The surface covered by the binder was formed mostly by helices of the target, a bacterial beta-lactamase, and mixed leucines and aromatic residues with polar and charged ones. The binder, a 66-residue miniprotein, lay against it with two helices and a stretch of strands and loops. All structures and outcomes here came from a structure prediction model, and none was tested experimentally.

Target sequence: MKKALLLATLMAIFSGCSWQSILTFGLIKSDEEILEQKAKDELENTKQTCIDKNNAIACNNAAVSYSELKDFKNAREFYKRSCELNLATACSNLGQIYEHGLVDEQRDENMALAYYKLGCQSKDGVGCYNEALLRYNQDRQNFKQTLELLKKSCLLEYKQACVLLEKLK

Starting binder sequence: MSDLRELLRDLDDLFGFDGMSDEEKKELVERVLDEVLRDRYSPEARGFFYRYTRDGDDPEPFRPAR

Here is the predicted structure of the unmutated complex.
Amino acid sequence: MKKALLLATLMAIFSGCSWQSILTFGLIKSDEEILEQKAKDELENTKQTCIDKNNAIACNNAAVSYSELKDFKNAREFYKRSCELNLATACSNLGQIYEHGLVDEQRDENMALAYYKLGCQSKDGVGCYNEALLRYNQDRQNFKQTLELLKKSCLLEYKQACVLLEKLK
Amino acid sequence: MSDLRELLRDLDDLFGFDGMSDEEKKELVERVLDEVLRDRYSPEARGFFYRYTRDGDDPEPFRPAR
């Protein structure tokens, strides 16, 4: 240890770096690298639990980790698996994949609405909220259906819908 | 709970019985929802997802980095 410290000190002197620069240079990680490593670590844990235990929450969270790694093809597969295991929020997450065309840059609003509606009918306020906004984007004159879905979303305790409706006062 | 019921009552007033014309209601809804949709479909937006940190907790929002 003392020899390694002496060598590090000598290399700092030759390079013109301060001790603080030497100690932080090899340990500095960007926020993006930290988030990526966290996603990789969480992915291994949740993926195994999803597959071994058919755990809907683990499948959803594996899909979230895939989304964080920008692997939207695998994210879609694990959101679908979670949705089929009856996690309504995962159906709404899967709808986001289709609405934004994250796998292939091709939006599929019909599939998005189908999964949002499934989530909403399974009493997930996120699904109702997303169905409302997508339907409004498709038809800006459909105020009644849009607001009825936002009301339902708020009644299902999705706070974002309640906050949005507050702005309509 | 009482805040939720109050919110829904206020919304009903906006669309049913508060004296706003249909055009005034339309303009209010358009202004608010158009702002939300601009964020939702901005070039930086990649969807808005939900994760769980533990069993029984409410899901937490997550938006993937660009």
């Amino acid at each position: 240890m003392k020899k390694a410290l002496l060598l590090a000190t000598l290399m700092a002197i030759f390079s013109g770096c301060s001790w603080q620069s030497i100690l932080t240079f090899g340990l500095i990680k960007s926020d993006e690298e930290i988030l990526e490593q966290k996603a990789k670590d969480e992915l291994e844990n949740t993926k195994q639990t999803c597959i071994d235990k058919n755990n809907a929450i683990a499948c959803n969270n594996a899909a979230v980790s895939y989304s964080e790694l920008k692997d939207f093809k695998n994210a879609r597969e694990f959101y679908k698996r979670s949705c089929e295991l009856n996690l309504a929020t995962a159906c709404s997450n899967l709808g986001q994949i289709y609405e934004h065309g994250l796998v292939d840059e091709q939006r599929d609003e019909n599939m998005a609405l189908a999964y949002y509606k499934l989530g909403c009918q399974s009493k997930d306020g996120v699904g109702c909220y997303n169905e409302a906004l997508l339907r409004y984007n498709q038809d800006r004159q459909n105020f009644k259906q849009t607001l009825e879905l936002l009301k339902k979303s708020c009644l299902l305790e999705y706070k974002q819908a309640c906050v949005l409706l507050e702005k309509l006062k | 709970m009482s805040d939720l019921r109050e919110l829904l009552r206020d919304l009903d007033d906006l669309f049913g019985f508060d004296g706003m014309s249909d055009e005034e209601k339309k303009e209010l809804v358009e202004r608010v929802l158009d702002e939300v949709l601009r964020d939702r479909y901005s070039p930086e937006a990649r969807g808005f997802f939900y994760r769980y940190t533990r069993d029984g907790d409410d899901p937490e929002p997550f938006r993937p980095a660009r």

In each trial, substitutions were made in the best binder so far, termed the parent sequence, and the variant was compared with it.

## Trial 1: position 48

Threonine was put in place of Phe48, a loop residue whose backbone hydrogen-bonded to the target's Gln96. The variant was predicted to be a stronger binder and became the parent sequence. Thr48 kept the bond, which requires no particular side chain, and the binder's second helix gained packing against target Phe143 and Tyr136. The ring appeared dispensable, although the local contacts did not explain the gain.

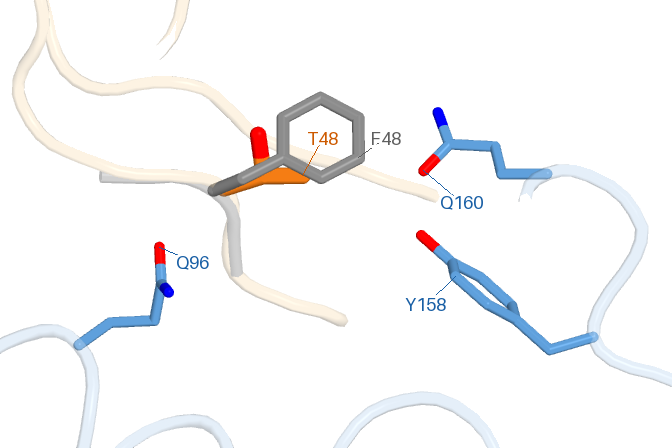
Threonine in place of Phe48 beside target Gln96, Tyr158 and Gln160, with the old side chain gray, the new one orange and target residues blue. The close-ups each come from a single predicted structure, whose polar contacts are dashed; only those that persist from model to model count as bonds in the text.

## Trial 2: positions 46 and 54

Phenylalanine replaced Arg46, which lay against target Leu102, and lysine replaced Arg54, a loop residue without a stable contact. By the model's reckoning, this variant was a weaker binder. Phe46 still met Leu102 and Lys54 remained free, while the binder's first helix exchanged contacts at target Lys151 and Leu155 for others around Phe143. Pairing a ring with the leucine brought no evident benefit, but neither substitution could be blamed individually.

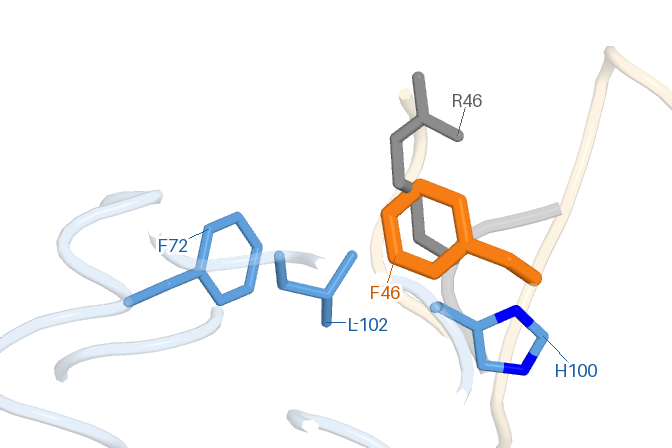
Phenylalanine in place of Arg46, with target Phe72, His100 and Leu102.

## Trial 3: position 7

Phenylalanine was introduced in place of Leu7, which packed from the first helix against target Glu166 and Lys169. Under this substitution, the predicted affinity did not move appreciably, and the parent sequence was retained. Phe7 found no lasting partner, suggesting that the leucine's contacts had contributed little.

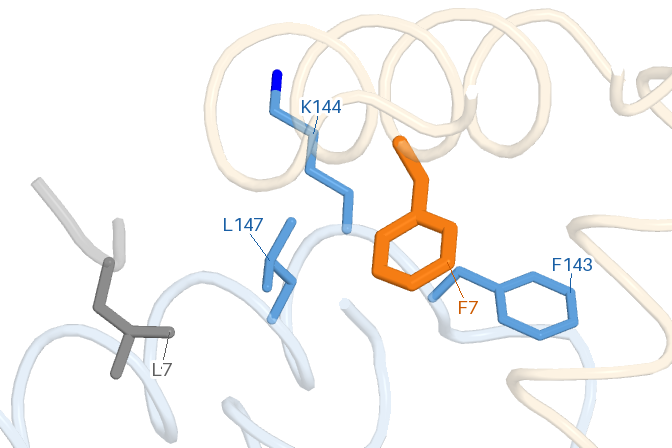
Phenylalanine in place of Leu7 near target Phe143, Lys144 and Leu147, with the old binder overlaid on the new pose.

## Trial 4: positions 14, 22, 45 and 46

Valine replaced Leu14, serine Asp22, proline Ala45 and lysine Arg46. On the target, Leu14 had grazed Leu168, Asp22 had formed a salt bridge with Lys144, Ala45 had brushed His100 and Arg46 had rested on Leu102. With these substitutions, engagement with the target was expected to be impaired. Val14, Ser22 and Pro45 made no persistent contacts, and Lys46 only skimmed His100. Losing both the charge pair and the Leu102 packing may have been responsible.

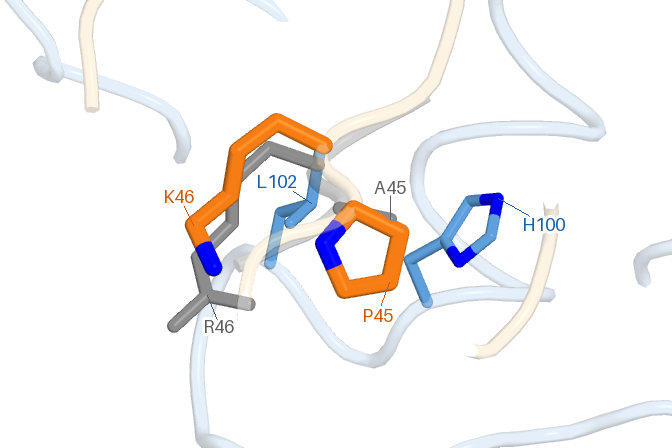
Lysine in place of Arg46 and proline in place of Ala45, with target His100 and Leu102.

## Trial 5: positions 28 and 30

In the second helix, arginine replaced Leu28, which packed against target Leu168, and alanine replaced Glu30, which lightly touched target Tyr136. The variant was a stronger predicted binder and was carried forward as the parent sequence. Arg28 hydrogen-bonded to the backbone of target Leu168 and Lys169, while Ala30 stayed marginal. A long, positive side chain plausibly suited the exposed carbonyls at the end of the target chain, though the two substitutions were never separated.

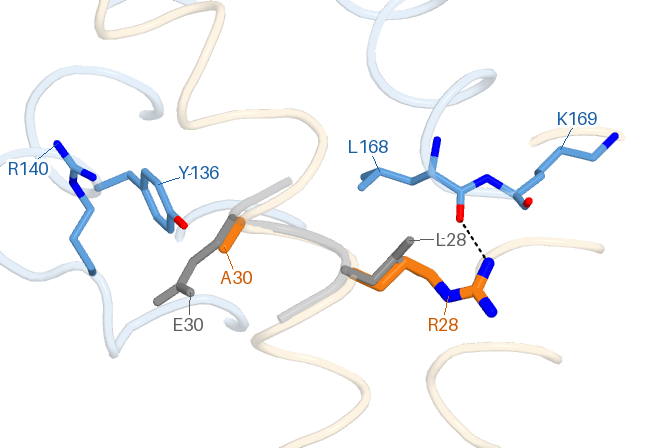
Arginine in place of Leu28 and alanine in place of Glu30, with target Tyr136, Arg140, Leu168 and Lys169.

## Trial 6: position 18

Glutamine was put in place of Asp18, a loop residue with no regular target contact. The model judged the variant about as good a binder as the parent sequence, which stood. Gln18 also stayed clear of the target, so the charge there probably mattered little.

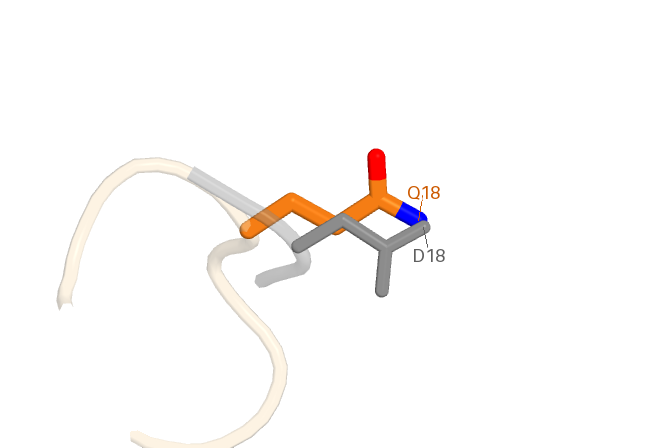
Glutamine in place of Asp18, with no target residue near enough to be drawn.

## Trial 7: positions 7, 14, 18 and 65

Phenylalanine replaced Leu7, glutamate Leu14, glutamine Asp18 and proline Ala65. Leu7 had packed against target Leu165, Glu166 and Lys169, and Leu14 against Lys169; Asp18 had been free, and Ala65 had grazed target Lys70. The computed affinity moved upward, and all four substitutions entered the parent sequence.

The first helix now met the target differently. Phe7 lay on target Lys144 and Leu147, Glu14 formed a salt bridge with Lys151, and the binder's Asp3, Leu11 and Phe15 gained contacts with Lys144, Leu147 and Leu165, respectively. Gln18 remained free, and Pro65 packed against target Glu68 and Lys70. Since Phe7 and Gln18 had each been neutral alone, the gain may have come from Glu14, Pro65 or the combination.

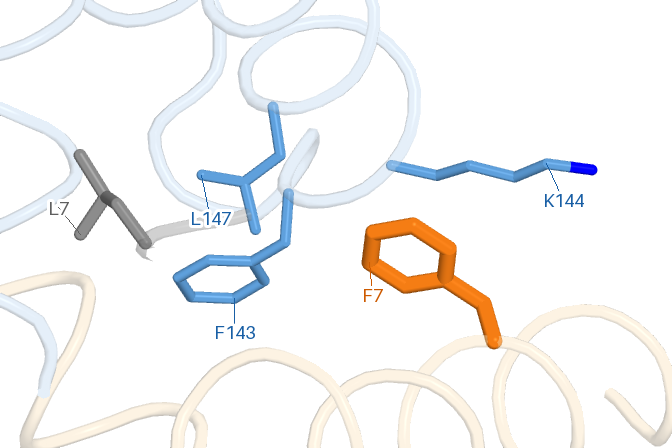
Phenylalanine in place of Leu7 beside target Phe143, Lys144 and Leu147, with the old binder superposed on the new pose.

## Trial 8: positions 26, 45, 51 and 52

Tyrosine replaced Lys26, which lay on target Phe143, and threonine replaced Ala45, near target His100. Asparagine replaced Arg51, which paired with target Glu68 and packed on Val64, and leucine replaced Tyr52, which contacted target Ile57, Asn61, Leu87 and Thr89. Binding was predicted to be impaired. Tyr26 stayed on Phe143 and Thr45 was free, but Asn51 lost the salt bridge and Leu52 moved to target Tyr79 and Asn93. The binder's first strand had probably lost the charge and hydrogen bonds that positioned it.

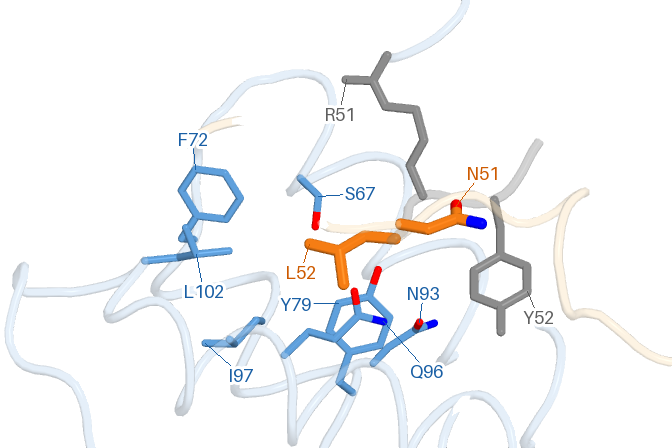
Leucine in place of Tyr52 and asparagine in place of Arg51 near target Tyr79, Asn93 and Gln96, with the old binder overlaid on the new pose.

## Trial 9: positions 14, 17, 50 and 51

Alanine replaced Glu14, the partner of target Lys151, and glycine replaced Phe17, which rested on target Leu168. Glutamine replaced Tyr50, which packed against target Thr89, Val126 and Tyr158, and lysine replaced Arg51, the partner of target Glu68. The variant was a weaker predicted binder than the parent sequence. Lys51 preserved its salt bridge and added one to target Glu42. Gln50 kept the backbone bonds to target Asn60 and Asn93 but lost its packing and hydrogen bond with Tyr158, while Ala14 and Gly17 made little or no contact. These losses seemed likelier causes than the conservative lysine.

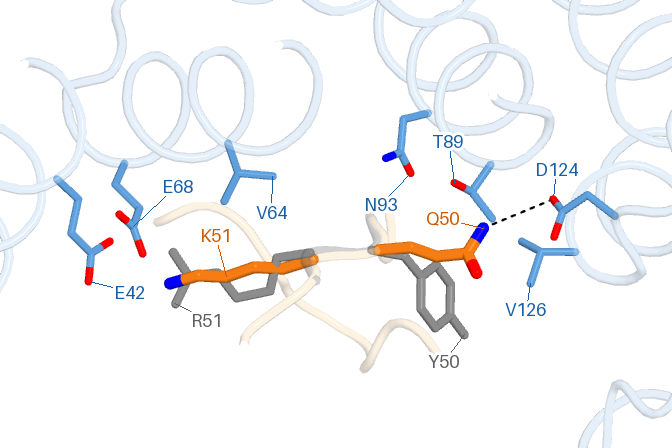
Glutamine in place of Tyr50 and lysine in place of Arg51, with target residues including Glu42, Glu68, Thr89 and Val126.

## Trial 10: positions 7, 28, 41 and 62

Leucine replaced Phe7, tyrosine Arg28, phenylalanine Tyr41 and aspartate Phe62. On the target, Phe7 had covered Lys144 and Leu147, Arg28 now only grazed Leu168 and Lys169, Tyr41 had hydrogen-bonded to Glu99, and Phe62 had packed against Val64, Ser67 and Glu68. By the model's reckoning, the variant was a far weaker binder.

The pose shifted, with Leu7 on target Lys151 and Tyr28 on Leu168. Phe41, lacking a hydroxyl, left Glu99 for target Leu133 and Leu134, and Asp62 lost contact, perhaps repelled by Glu68. Either loss could have unseated the binder, but neither was isolated.

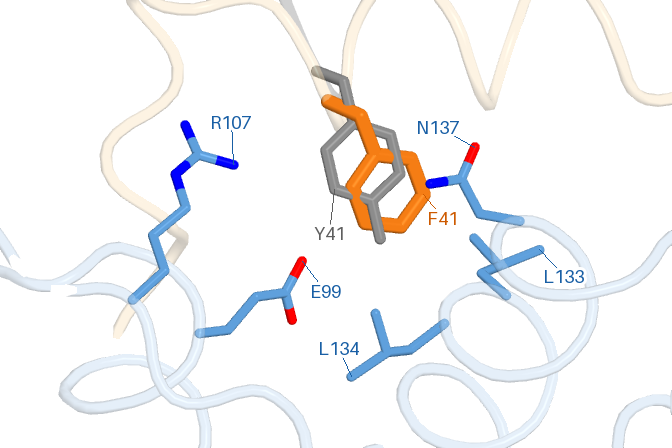
Phenylalanine in place of Tyr41, with target Glu99, Arg107, Leu133, Leu134 and Asn137.

## Trial 11: positions 4 and 26

Glutamate replaced Leu4, which had no stable contact in this parent sequence, and isoleucine replaced Lys26, on target Phe143. The predicted affinity hardly moved, and neither substitution was kept. Glu4 was free and Ile26 packed on Phe143, suggesting that the ring needed only a hydrocarbon surface, which lysine's stem also supplied.

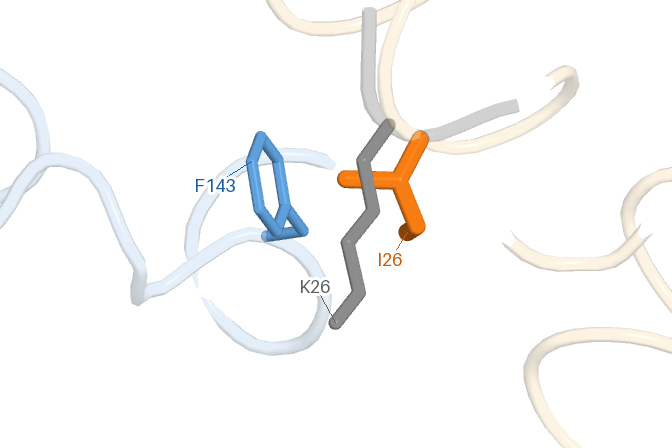
Isoleucine in place of Lys26, with target Phe143.

## Trial 12: positions 26, 36, 49 and 51

Arginine replaced Lys26, on target Phe143, and isoleucine replaced Val36, on target Leu133 and Leu164. Methionine replaced both Arg51, the partner of target Glu68, and Phe49, which sat among target Tyr79, Asn93, Gln96, Ile97 and Leu102. Engagement was expected to be severely impaired. The pose shifted, and although Arg26 and Ile36 kept their contacts, Met49 had none and Met51 made only a backbone bond to Gln96. The strand probably depended on a rigid ring in that pocket, a positive charge beside it, or both.

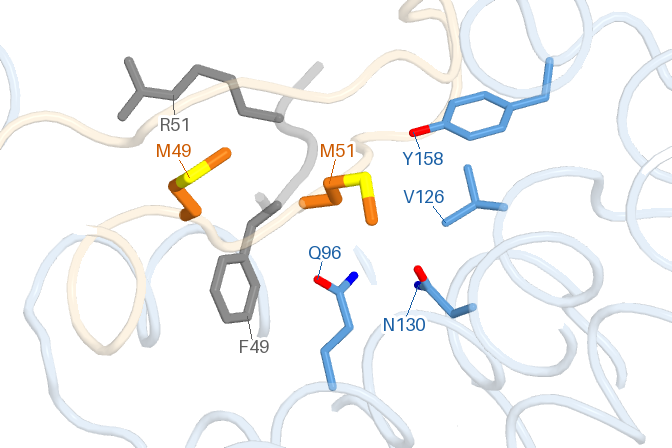
Methionine in place of Arg51 and Phe49 near target Gln96, Val126, Asn130 and Tyr158, with the old binder overlaid on the new pose.

## Trial 13: positions 11 and 47

Phenylalanine replaced Leu11, which packed against target Leu147, and asparagine replaced Gly47, a loop residue skimming target Gln96 and His100. The variant was predicted to bind more weakly. Phe11 additionally reached target Lys151, and Asn47 hydrogen-bonded to His100, but the binder's Arg40 lost its packing on target Asn130. The added bulk may have displaced neighbouring residues, though the contacts gave no clear explanation.

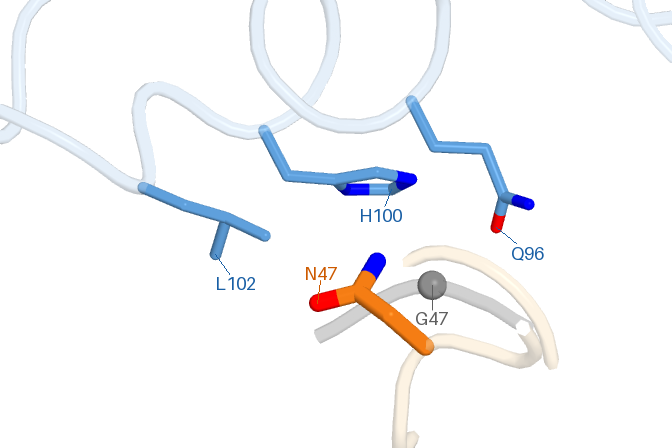
Asparagine in place of Gly47, with target Gln96, His100 and Leu102.

## Trial 14: position 4

Glutamate was introduced alone in place of Leu4, which made no sustained contact. The model rated the variant on a par with the parent sequence, which remained unchanged. Glu4 found no partner, and the salt bridge from binder Asp3 to target Lys144 lapsed, implying that this pair was dispensable.

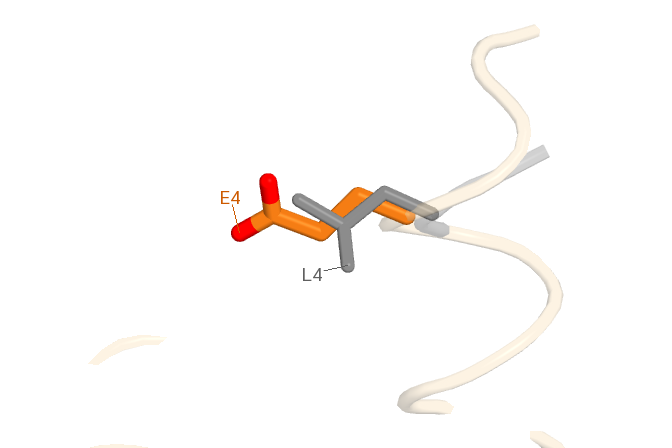
Glutamate in place of Leu4, with no target residue close enough to appear.

## Trial 15: positions 36 and 59

Alanine replaced Val36, which packed against target Leu133 and Leu164, and leucine replaced Pro59, a free loop residue. The computed affinity stayed about level, and the variant was not adopted. Ala36 still reached both leucines, so a small nonpolar residue apparently sufficed. Leu59 gained a contact with target Thr89 as binder Tyr50 lost one.

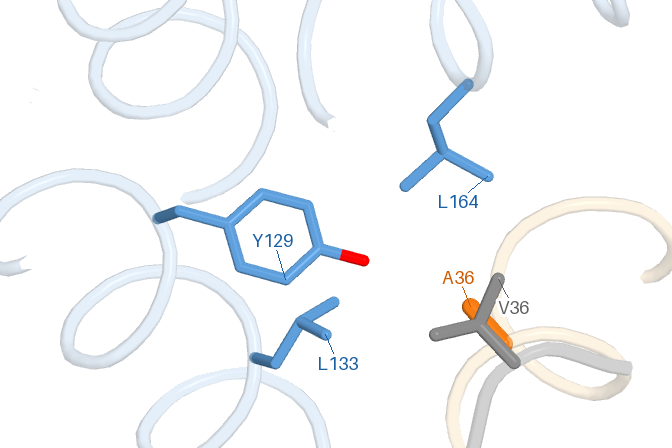
Alanine in place of Val36, with target Tyr129, Leu133 and Leu164.

## Trial 16: position 20

Leucine was put in place of Met20, a loop residue without a lasting target contact. Engagement was expected to be preserved, and the parent sequence was kept. Leu20 likewise made no contact, consistent with a conservative exchange outside the interface. Binder Phe17 lost its contact with target Leu168 at no apparent cost.

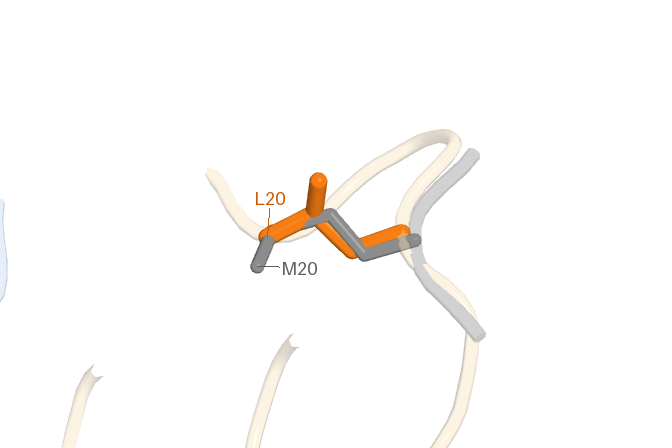
Leucine in place of Met20, with no target residue near enough to be shown.

## Trial 17: positions 17, 26, 36 and 57

Arginine replaced Phe17, isoleucine Lys26, alanine Val36 and asparagine Asp57. Phe17 had touched target Leu168, Lys26 had lain on Phe143, Val36 had met Leu133 and Leu164, and Asp57 had been free. The variant was a weaker predicted binder. Ile26 and Ala36 held their contacts, while Arg17 and Asn57 made none. As Ile26 and Ala36 had been tolerated earlier, suspicion fell on the loop substitutions. Phe17 may have supported the binder's own fold, since its target contact had seemed expendable.

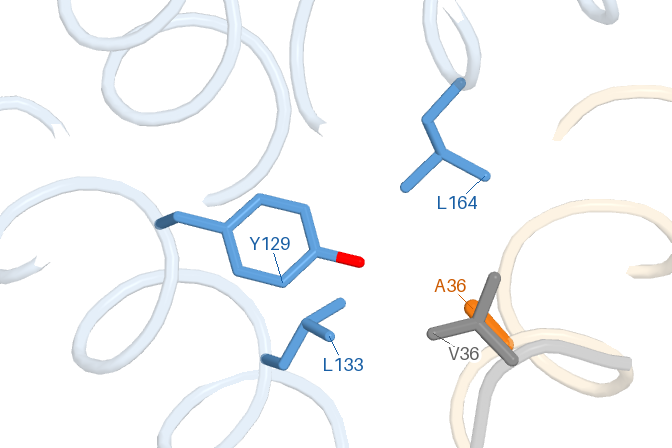
Alanine in place of Val36, beside target Tyr129, Leu133 and Leu164.

## Trial 18: position 45

Serine was put in place of Ala45, which lightly touched target His100. By the model's reckoning, the variant was about as good a binder as the parent sequence, which was retained. Ser45 made the same glancing contact, and its hydroxyl apparently found no partner on the target.

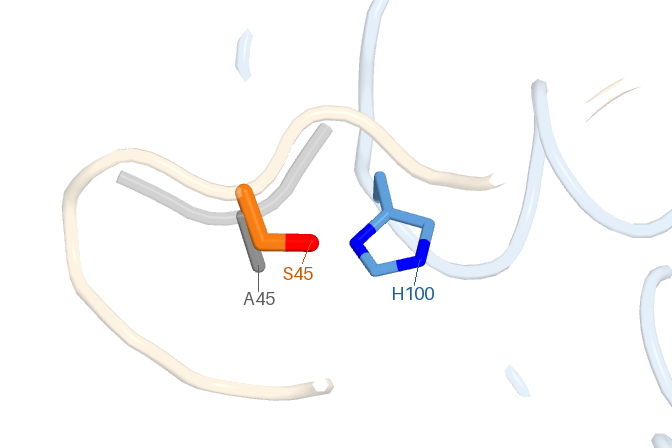
Serine in place of Ala45, with target His100.

## Trial 19: positions 4 and 20

Glutamate replaced Leu4 and leucine replaced Met20, both without stable target contacts. The predicted affinity did not move noticeably, and neither substitution was adopted. Both new residues stayed off the target, as they had when tested separately.

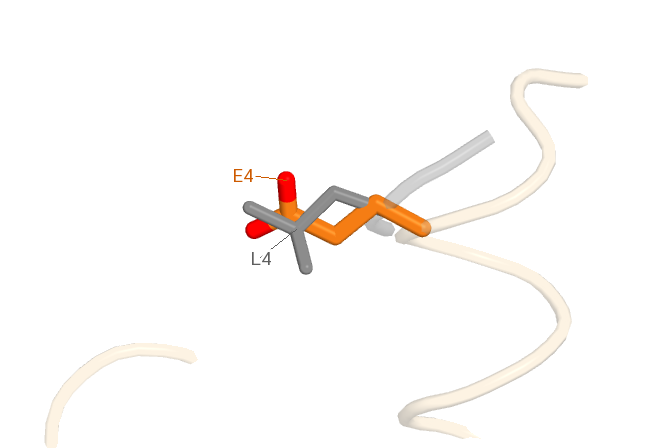
Glutamate in place of Leu4, with no target residue within drawing range.

## The resulting design and the target's preferences

The best design was that of trial 7, which carried Phe7, Glu14, Gln18, Arg28, Ala30, Thr48 and Pro65. It was predicted to be a far better binder than the starting sequence, with a confidently modelled interface.

Final binder sequence: MSDLREFLRDLDDEFGFQGMSDEEKKERVARVLDEVLRDRYSPEARGTFYRYTRDGDDPEPFRPPR

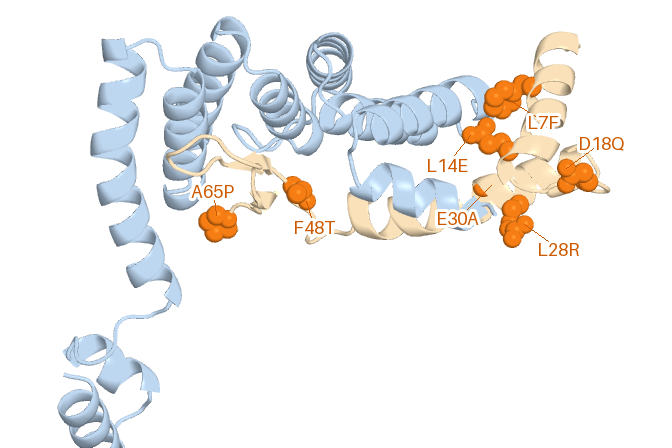
The final complex, with the target pale blue, the binder pale orange and side chains differing from the start as orange spheres.

The predictions favored an aromatic anchor in and around the binder's first strand: Phe49 in the pocket by target Tyr79 and Ile97, Tyr50 against target Tyr158, and Tyr52 by target Thr89. They also favored a positive residue at binder position 51 and a ring at 62, both near target Glu68. Along the second helix, nonpolar residues at 29, 32, 33, 36 and 37 covered the target's Leu133, Tyr136, Phe143, Leu147, Leu164 and Leu168. Binder Arg40 and Tyr41 bonded to target Glu99, and binder Asp34 paired with target Arg140. In the first helix, the favored arrangement placed Phe7 and Leu11 on target Leu147 and an acid at 14 opposite target Lys151.

Binder positions 4, 18, 20, 26, 36 and 45 tolerated some variation without predicted gain, and position 48 needed no ring. The predictions disfavored variants that removed the aromatic anchors, the charge at 51 or the hydroxyl at 41, or that replaced Phe17, Arg46, or Leu11 and Gly47 together. Because these substitutions always came in groups, their individual costs remained inferences.